Side-chain requirements of a minibinder against nucleoside 2-deoxyribosyltransferase

A protein surface that mixes hydrophobic side chains with charges and exposed backbone poses a double problem: a binder must shield the nonpolar groups from water while compensating any polar group it buries. The site examined here, on a bacterial nucleoside 2-deoxyribosyltransferase, was of this kind. All structures and binding outcomes below were computed, and none was measured in an assay.

Target sequence: MKDTLKTVISGSYRKHFNQMLEVKTFLEQEGIHVLAPVSHGIVNPGEEFIILDEDPIEDPRTLQDSIFAKIRASSFLVIANIDDYIGKAAVLEMGYAAAMGLQILSVEKVSDPNLAGYCRLMEDVFPRWKNNKEAMAGDRLCLKVN

Starting minibinder, 68 residues: QLSAAQKAIKVAKKLSNSKNESIRTVAKRFYRILTKILDDDDDDDDDDDDEIEEVLHIAEIFVRLFLN

The binder initially met the target through its second and third helices. Each trial introduced substitutions into the best design so far, termed the parent sequence, and was judged against it. Residues belong to the binder unless assigned to the target.

Trial 1. Predicted affinity following Glu51Gln + Arg64Lys + Phe66Leu turned out much lower. In helix 3, Arg64 had hydrogen-bonded to the backbone of target Val125 and rested against target Pro127. Lysine kept the charge but lost both interactions, suggesting a need for the guanidinium group. Leu66 also gave up faint contacts with target Leu5 and Ser75, while position 51 remained unengaged.

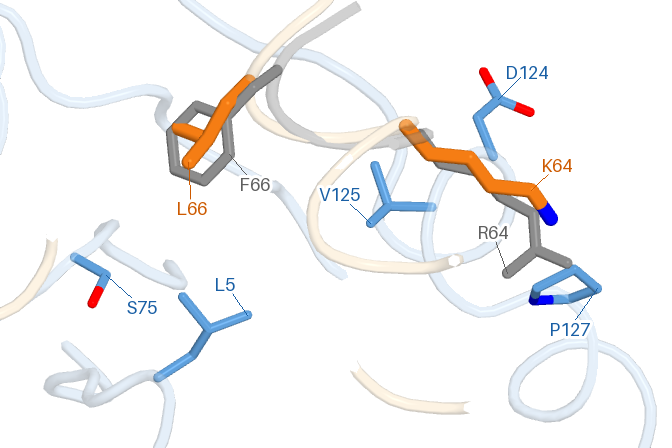
Arg64Lys and Phe66Leu are shown with target Leu5, Ser75, Val125 and Pro127, with old side chains gray, new ones orange and target residues blue. Each close-up shows one of several predicted models, with close polar atoms joined by dashes; the description keeps to bonds found in a majority of the models.

Trial 2. Arg29Lys + Leu65Val seemed to leave predicted affinity intact, and the parent sequence was retained. Lysine preserved the salt bridge from helix 2 to target Asp3. The shorter Val65 still reached target Phe76 and Gln103, but no longer the target's Leu105 and Val125. New packing of Ile23 against target Leu102 and Phe30 against target Leu5 may have compensated.

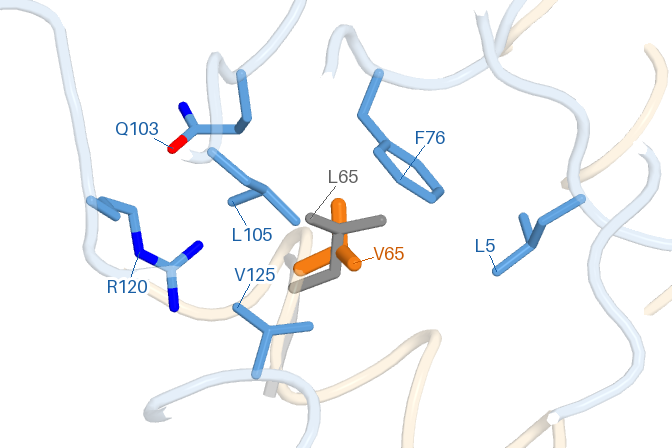
Leu65Val is shown with target Phe76, Gln103, Leu105 and Val125.

Trial 3. Upon Val26Thr + Glu54Lys, the complex was predicted to form about as readily, and neither substitution was kept. Threonine, similar in size to valine, maintained helix 2 packing against target Leu5 and added contact with target Thr4, including a hydrogen bond to its backbone. That bond may only have repaid the cost of desolvating the hydroxyl. Position 54 lost a marginal contact with target Met1.

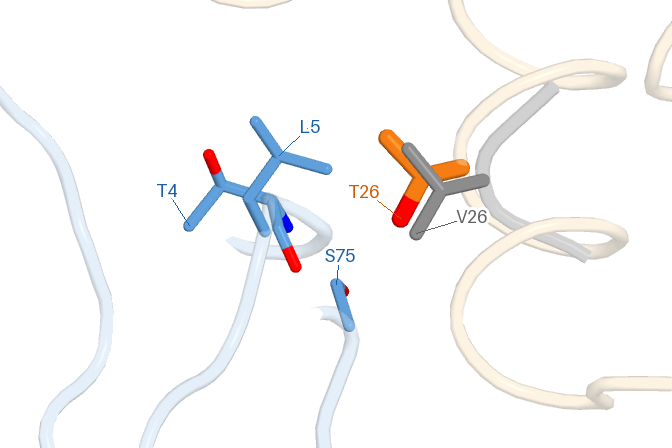
Val26Thr is shown with target Thr4, Leu5 and Ser75.

Trial 4. His57Leu + Arg64Tyr, within the binding region of helix 3, strongly disfavored predicted binding. His57 had hydrogen-bonded to target Glu30, which a leucine side chain cannot do, and Arg64 to the backbone of target Val125. Losing these polar anchors was a plausible cause, but the variant could not be placed reliably on the target.

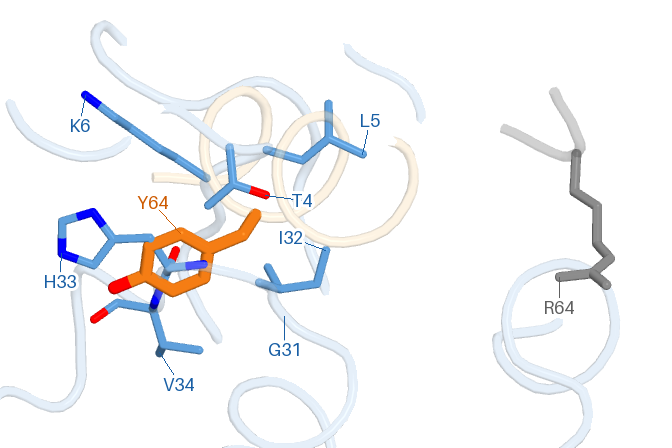
Arg64Tyr is shown with target Leu5, Lys6, Ile32 and His33, the variant superimposed on the parent pose.

Trial 5. Computed affinity following Arg64Gly + Phe66Ile proved far lower. No dependable binding geometry emerged, so the new contacts were unknown. Glycine removed the side chain that had engaged target Val125 and Pro127, and its flexibility may have loosened the end of helix 3. A contribution from replacing the peripheral Phe66 could not be excluded.

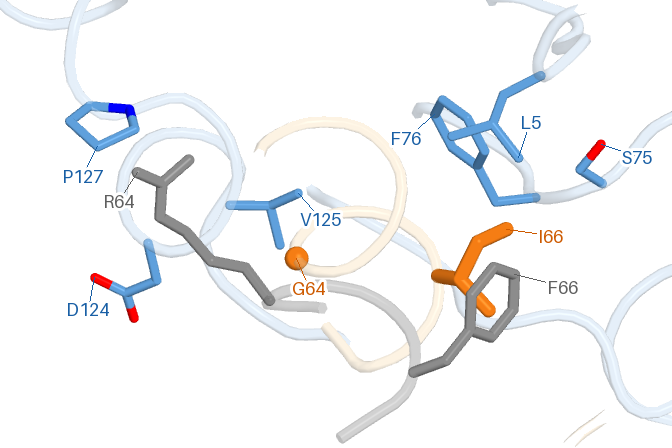
Arg64Gly and Phe66Ile are overlaid on the parent pose with target Leu5, Phe76, Val125 and Pro127.

Trial 6. Ser22Ala + Leu65Gln appeared to diminish predicted affinity greatly. Alanine removed the helix 2 hydroxyl that had bonded to the backbone of target Ala73. Glutamine put an amide where leucine had lain against target Phe76, Leu105 and Val125, probably a poor match for these nonpolar groups, although the resulting complex was too uncertain to interpret.

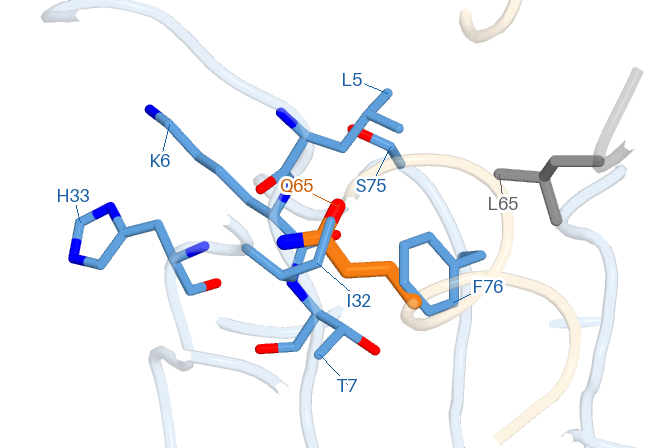
Leu65Gln is overlaid on the parent pose with target Leu5, Ile32, Ser75 and Phe76.

Trial 7. Upon Phe30Arg + Arg64Tyr, the modelled complex formed much less readily and had no well-defined arrangement. Phe30 in helix 2 had only grazed target Asp3, whereas Arg64 had engaged target Val125 and Pro127. Suspicion again fell on the loss of Arg64, though its effect was not isolated.

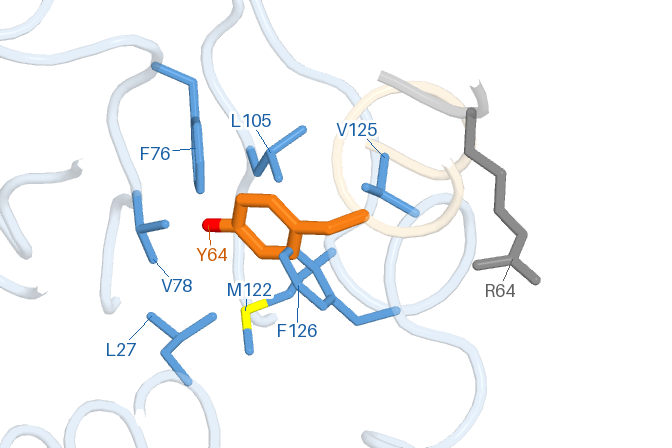
Arg64Tyr is overlaid on the parent pose with target Phe76, Leu105, Val125 and Phe126.

Trial 8. Val55Ile + Leu65Glu, both in helix 3, were predicted to disfavor binding severely. The variant had no trustworthy pose. Isoleucine was a conservative replacement beside target Met1, so the likelier cause was Glu65, since a carboxylate is costly to bury against the largely hydrophobic patch that leucine had covered.

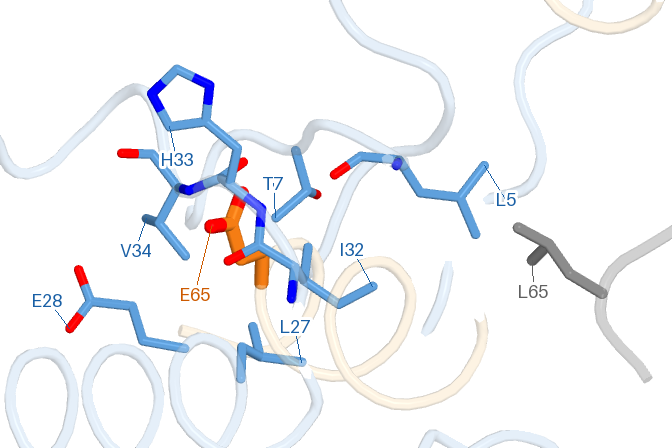
Leu65Glu is overlaid on the parent pose with target Leu5, Leu27, Glu28 and Ile32.

Trial 9. Predicted affinity following Gln1Ser + Thr25Arg turned out higher, and this variant became the parent sequence. Thr25 in helix 2 had lacked a stable partner, whereas the longer, cationic arginine formed a salt bridge with target Asp3. Val26 also gained contact with that aspartate and Arg29 with target Lys2, while Phe62 loosened from target Leu5. Because position 1 stayed unengaged, the bridge offered the most plausible explanation.

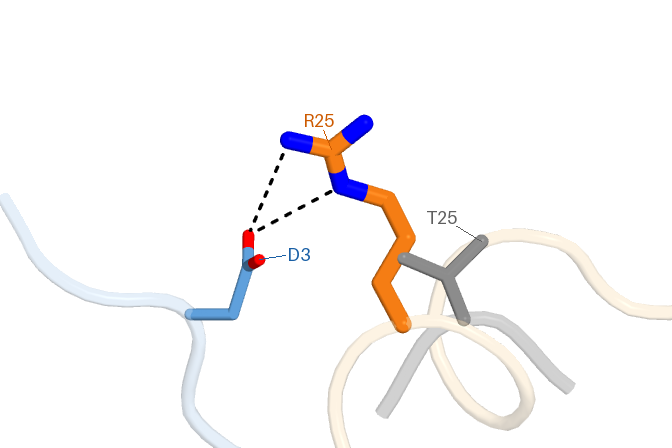
Thr25Arg is shown with target Asp3.

Trial 10. Arg29Gln + Glu51Lys + Phe66Val seemed to diminish computed affinity sharply, and the binder shifted on the target. Arg29 had lain against target Lys2 and Asp3, bonding to the latter's backbone; glutamine bonded to target Ser75 instead. Lys51 reversed a charge near target Lys2, and Val66 merely brushed target Gln103. Ser22 and Ile23 lost their hold on target Ser75, so the penalty may have been spread across the interface.

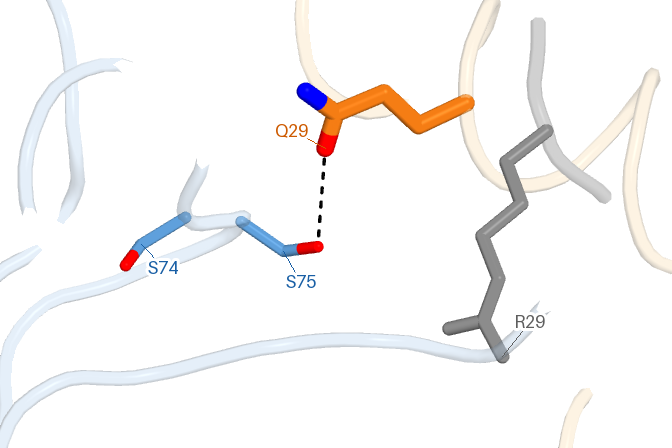
Arg29Gln is shown with target Ser74 and Ser75, the parent binder superimposed on the new pose.

Trial 11. Upon Ile23Val + Glu51Tyr + Phe62Gln, the complex was predicted to form less readily. Shortening residue 23 in helix 2 weakened its contact with target Ser75, while Tyr51 and Gln62 only skimmed target Met1 and Leu5, respectively. Asn20 and Ser22 changed hydrogen-bond partners, and Arg25 packed less closely against target Asp3. Looser packing was a possible cause.

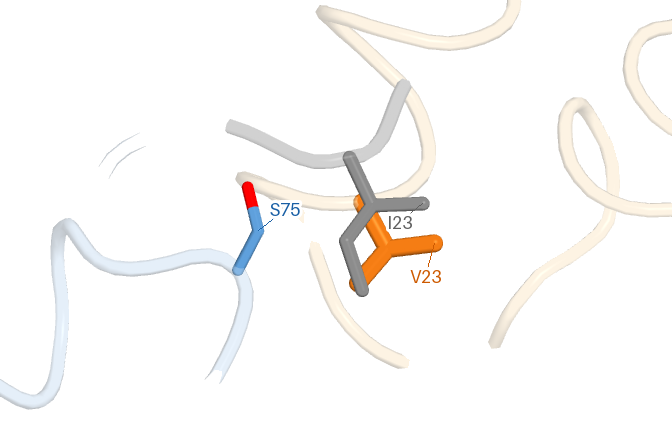
Ile23Val is shown with target Ser75.

Trial 12. Lys14Arg + Ser18Asp + Phe62Ile favored predicted binding, and all three were carried forward. In helix 3, Ile62 settled against target Leu5, which the phenyl ring had scarcely reached, suggesting a better fit for the branched aliphatic chain. Asn20 and Ser22 moved their hydrogen bonds to the backbone of target Met100 and Arg72, respectively. Arg14 in helix 1 and Asp18 in the following loop made no lasting contact, although indirect effects remained possible.

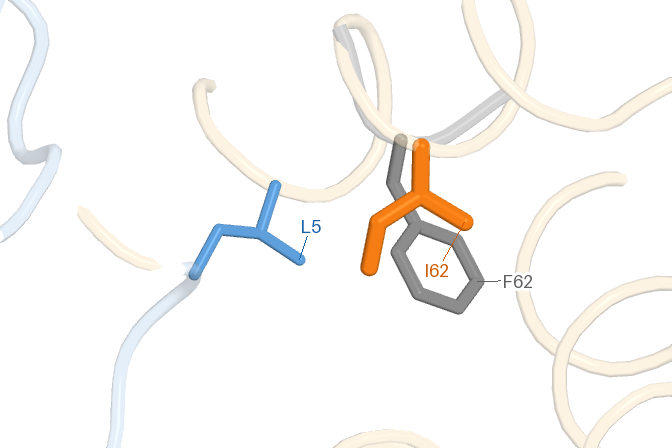
Phe62Ile is shown with target Leu5.

Trial 13. Modelled affinity following Asn20Leu + Phe30His + Glu54Thr turned out far lower. Loop residue 20 exchanged its hydrogen bond to the backbone of target Met100 for packing against target Leu102. His30 did not reproduce the packing of phenylalanine against target Met1 and Thr4, and Thr54 lost a slight contact with target Met1. The new hydrophobic contact apparently did not offset these losses.

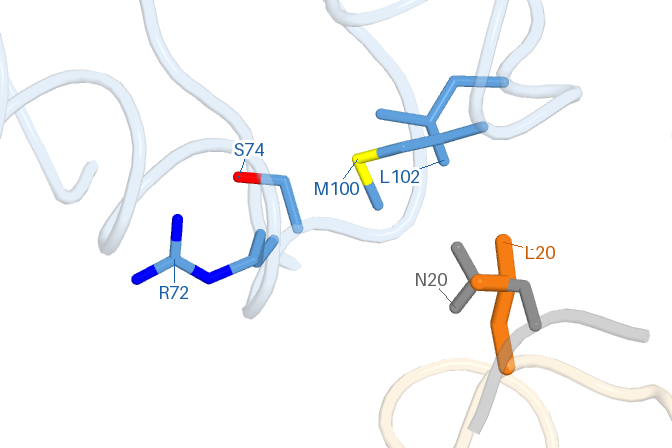
Asn20Leu is shown with target Arg72, Ser74, Met100 and Leu102.

Trial 14. Ala5Leu + Val26Ala + Ile58Met seemed to enhance predicted affinity, giving a new parent sequence. The flexible Met58 in helix 3 retained contact with target Leu5 and Gly31 and extended to target Ile32. Ala26, although smaller than valine, touched target Thr4 as well as target Leu5, perhaps by letting helix 2 approach more closely. Asn20 returned to target Ser74, and Ser22 and Ile23 to target Ser75. The binder's own Leu5, in helix 1, had no steady partner.

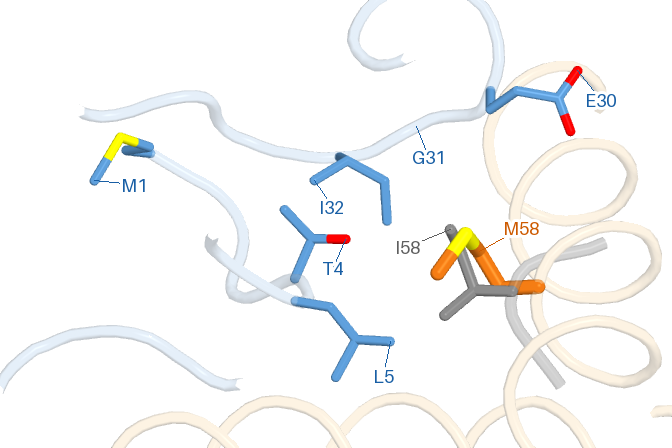
Ile58Met is shown with target Leu5, Gly31 and Ile32.

Trial 15. Upon Ala26Ile + Phe30Gln + Glu51Asp, the modelled complex formed less readily. Ile26 added bulk without gaining partners, and Gln30 relinquished target Thr4. Glu51 in helix 3 had by now formed a salt bridge with target Lys2, which aspartate, one methylene shorter, did not maintain. Met58 also withdrew from target Ile32. Any of these changes could have contributed.

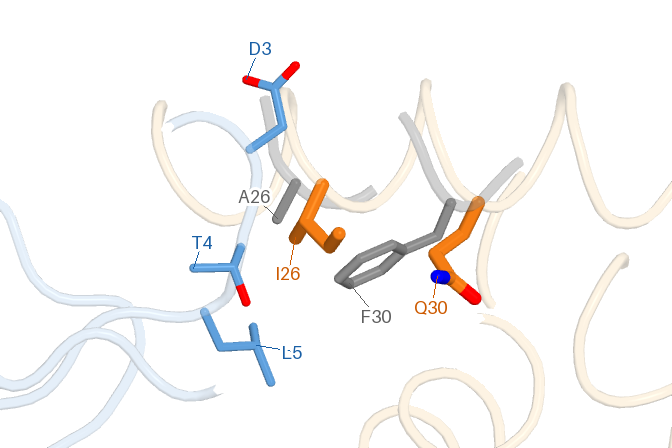
Ala26Ile and Phe30Gln are shown with target Asp3, Thr4 and Leu5.

Trial 16. Arg25Glu + Ala26Asn + Met58His, all within the binding region, strongly disfavored computed binding. With no reliable structure for the complex, only the former contacts offered guidance. Glu25 would be expected to repel target Asp3, while asparagine and histidine introduced polar groups where nonpolar ones had met target Leu5.

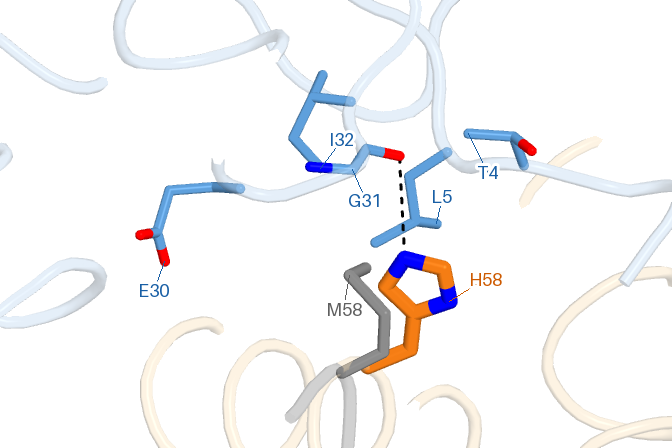
Met58His is overlaid on the parent pose with target Leu5, Gly31 and Ile32.

Trial 17. Predicted affinity following Arg25Asn + Arg29Tyr + Arg64Ile proved much lower. Each new side chain still touched the target, but Asn25 lacked the salt bridge to target Asp3, Tyr29 the hydrogen bond to that residue's backbone, and Ile64 the bond to the backbone of target Val125. The bridge from Glu51 to target Lys2 also disappeared. Packing alone seemed unable to replace these polar interactions.

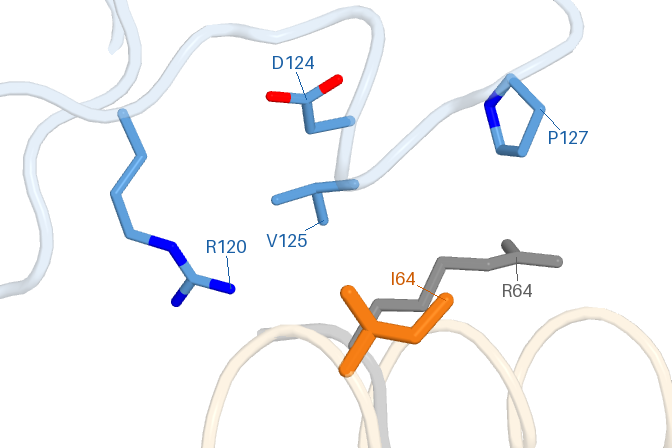
Arg64Ile is shown with target Arg120, Val125 and Pro127.

Trial 18. Arg25Thr + Ala26Val appeared to diminish predicted affinity greatly. Both substitutions restored starting residues. Thr25 touched target Asp3 but could not pair with its charge, and Val26 kept the same partners as alanine, while Phe30 lost its packing against target Thr4 and Glu51 against target Lys2. The missing bridge and the added bulk may both have mattered.

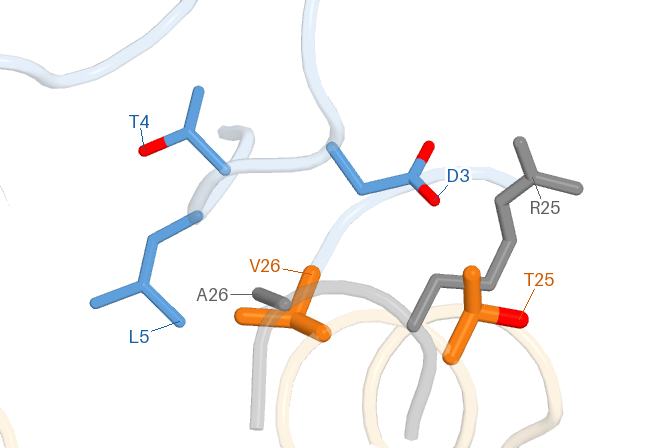
Arg25Thr and Ala26Val are shown with target Asp3, Thr4 and Leu5.

The best design overall came from trial 14 and was predicted to bind far better than the starting minibinder, with a confidently modelled interface. It carried Gln1Ser + Ala5Leu + Lys14Arg + Ser18Asp + Thr25Arg + Val26Ala + Ile58Met + Phe62Ile.

Final sequence: SLSALQKAIKVAKRLSNDKNESIRRAAKRFYRILTKILDDDDDDDDDDDDEIEEVLHMAEIIVRLFLN

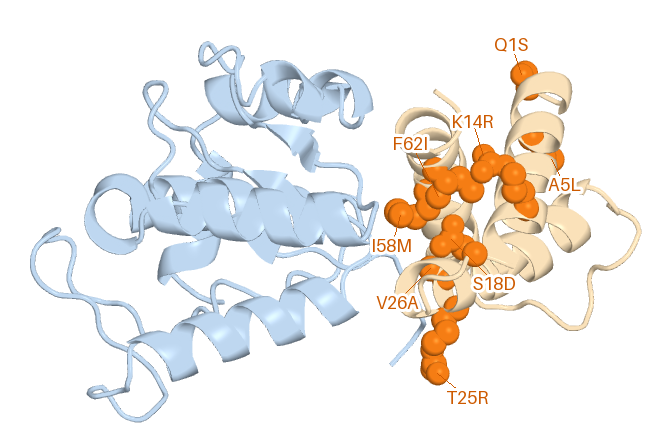
The whole final complex is shown with the target pale blue, the binder pale orange and side chains differing from the start as orange spheres.

Because substitutions always came in groups, the preferences of individual positions remained inferences. Along the target's N-terminal segment, the predictions favored long, complementary charges: arginine at 25 for target Asp3, a basic residue at 29 beside it, and glutamate at 51, supported by Asp48, for target Lys2. Around target Thr4, Leu5 and Ile32, they favored a small alanine at 26, phenylalanine at 30 and a flexible methionine at 58. Isoleucine at 62 accompanied a gain, although its packing did not persist in the final model.

Elsewhere, the predictions favored arginine at 64 to bond with the backbone of target Val125, an aliphatic residue at 65 against target Phe76, and retention of Phe66. The final interface also included hydrogen bonds from Asn20, Ser22 and His57 to target Ser74, Ser75 and Glu30, respectively, with Ile23 packed against target Ser75. The changes to avoid, by these predictions, were replacing Arg64, even with lysine, removing the positive charge at 25 or 29, enlarging Ala26, and placing polar side chains at 30, 58 or 65.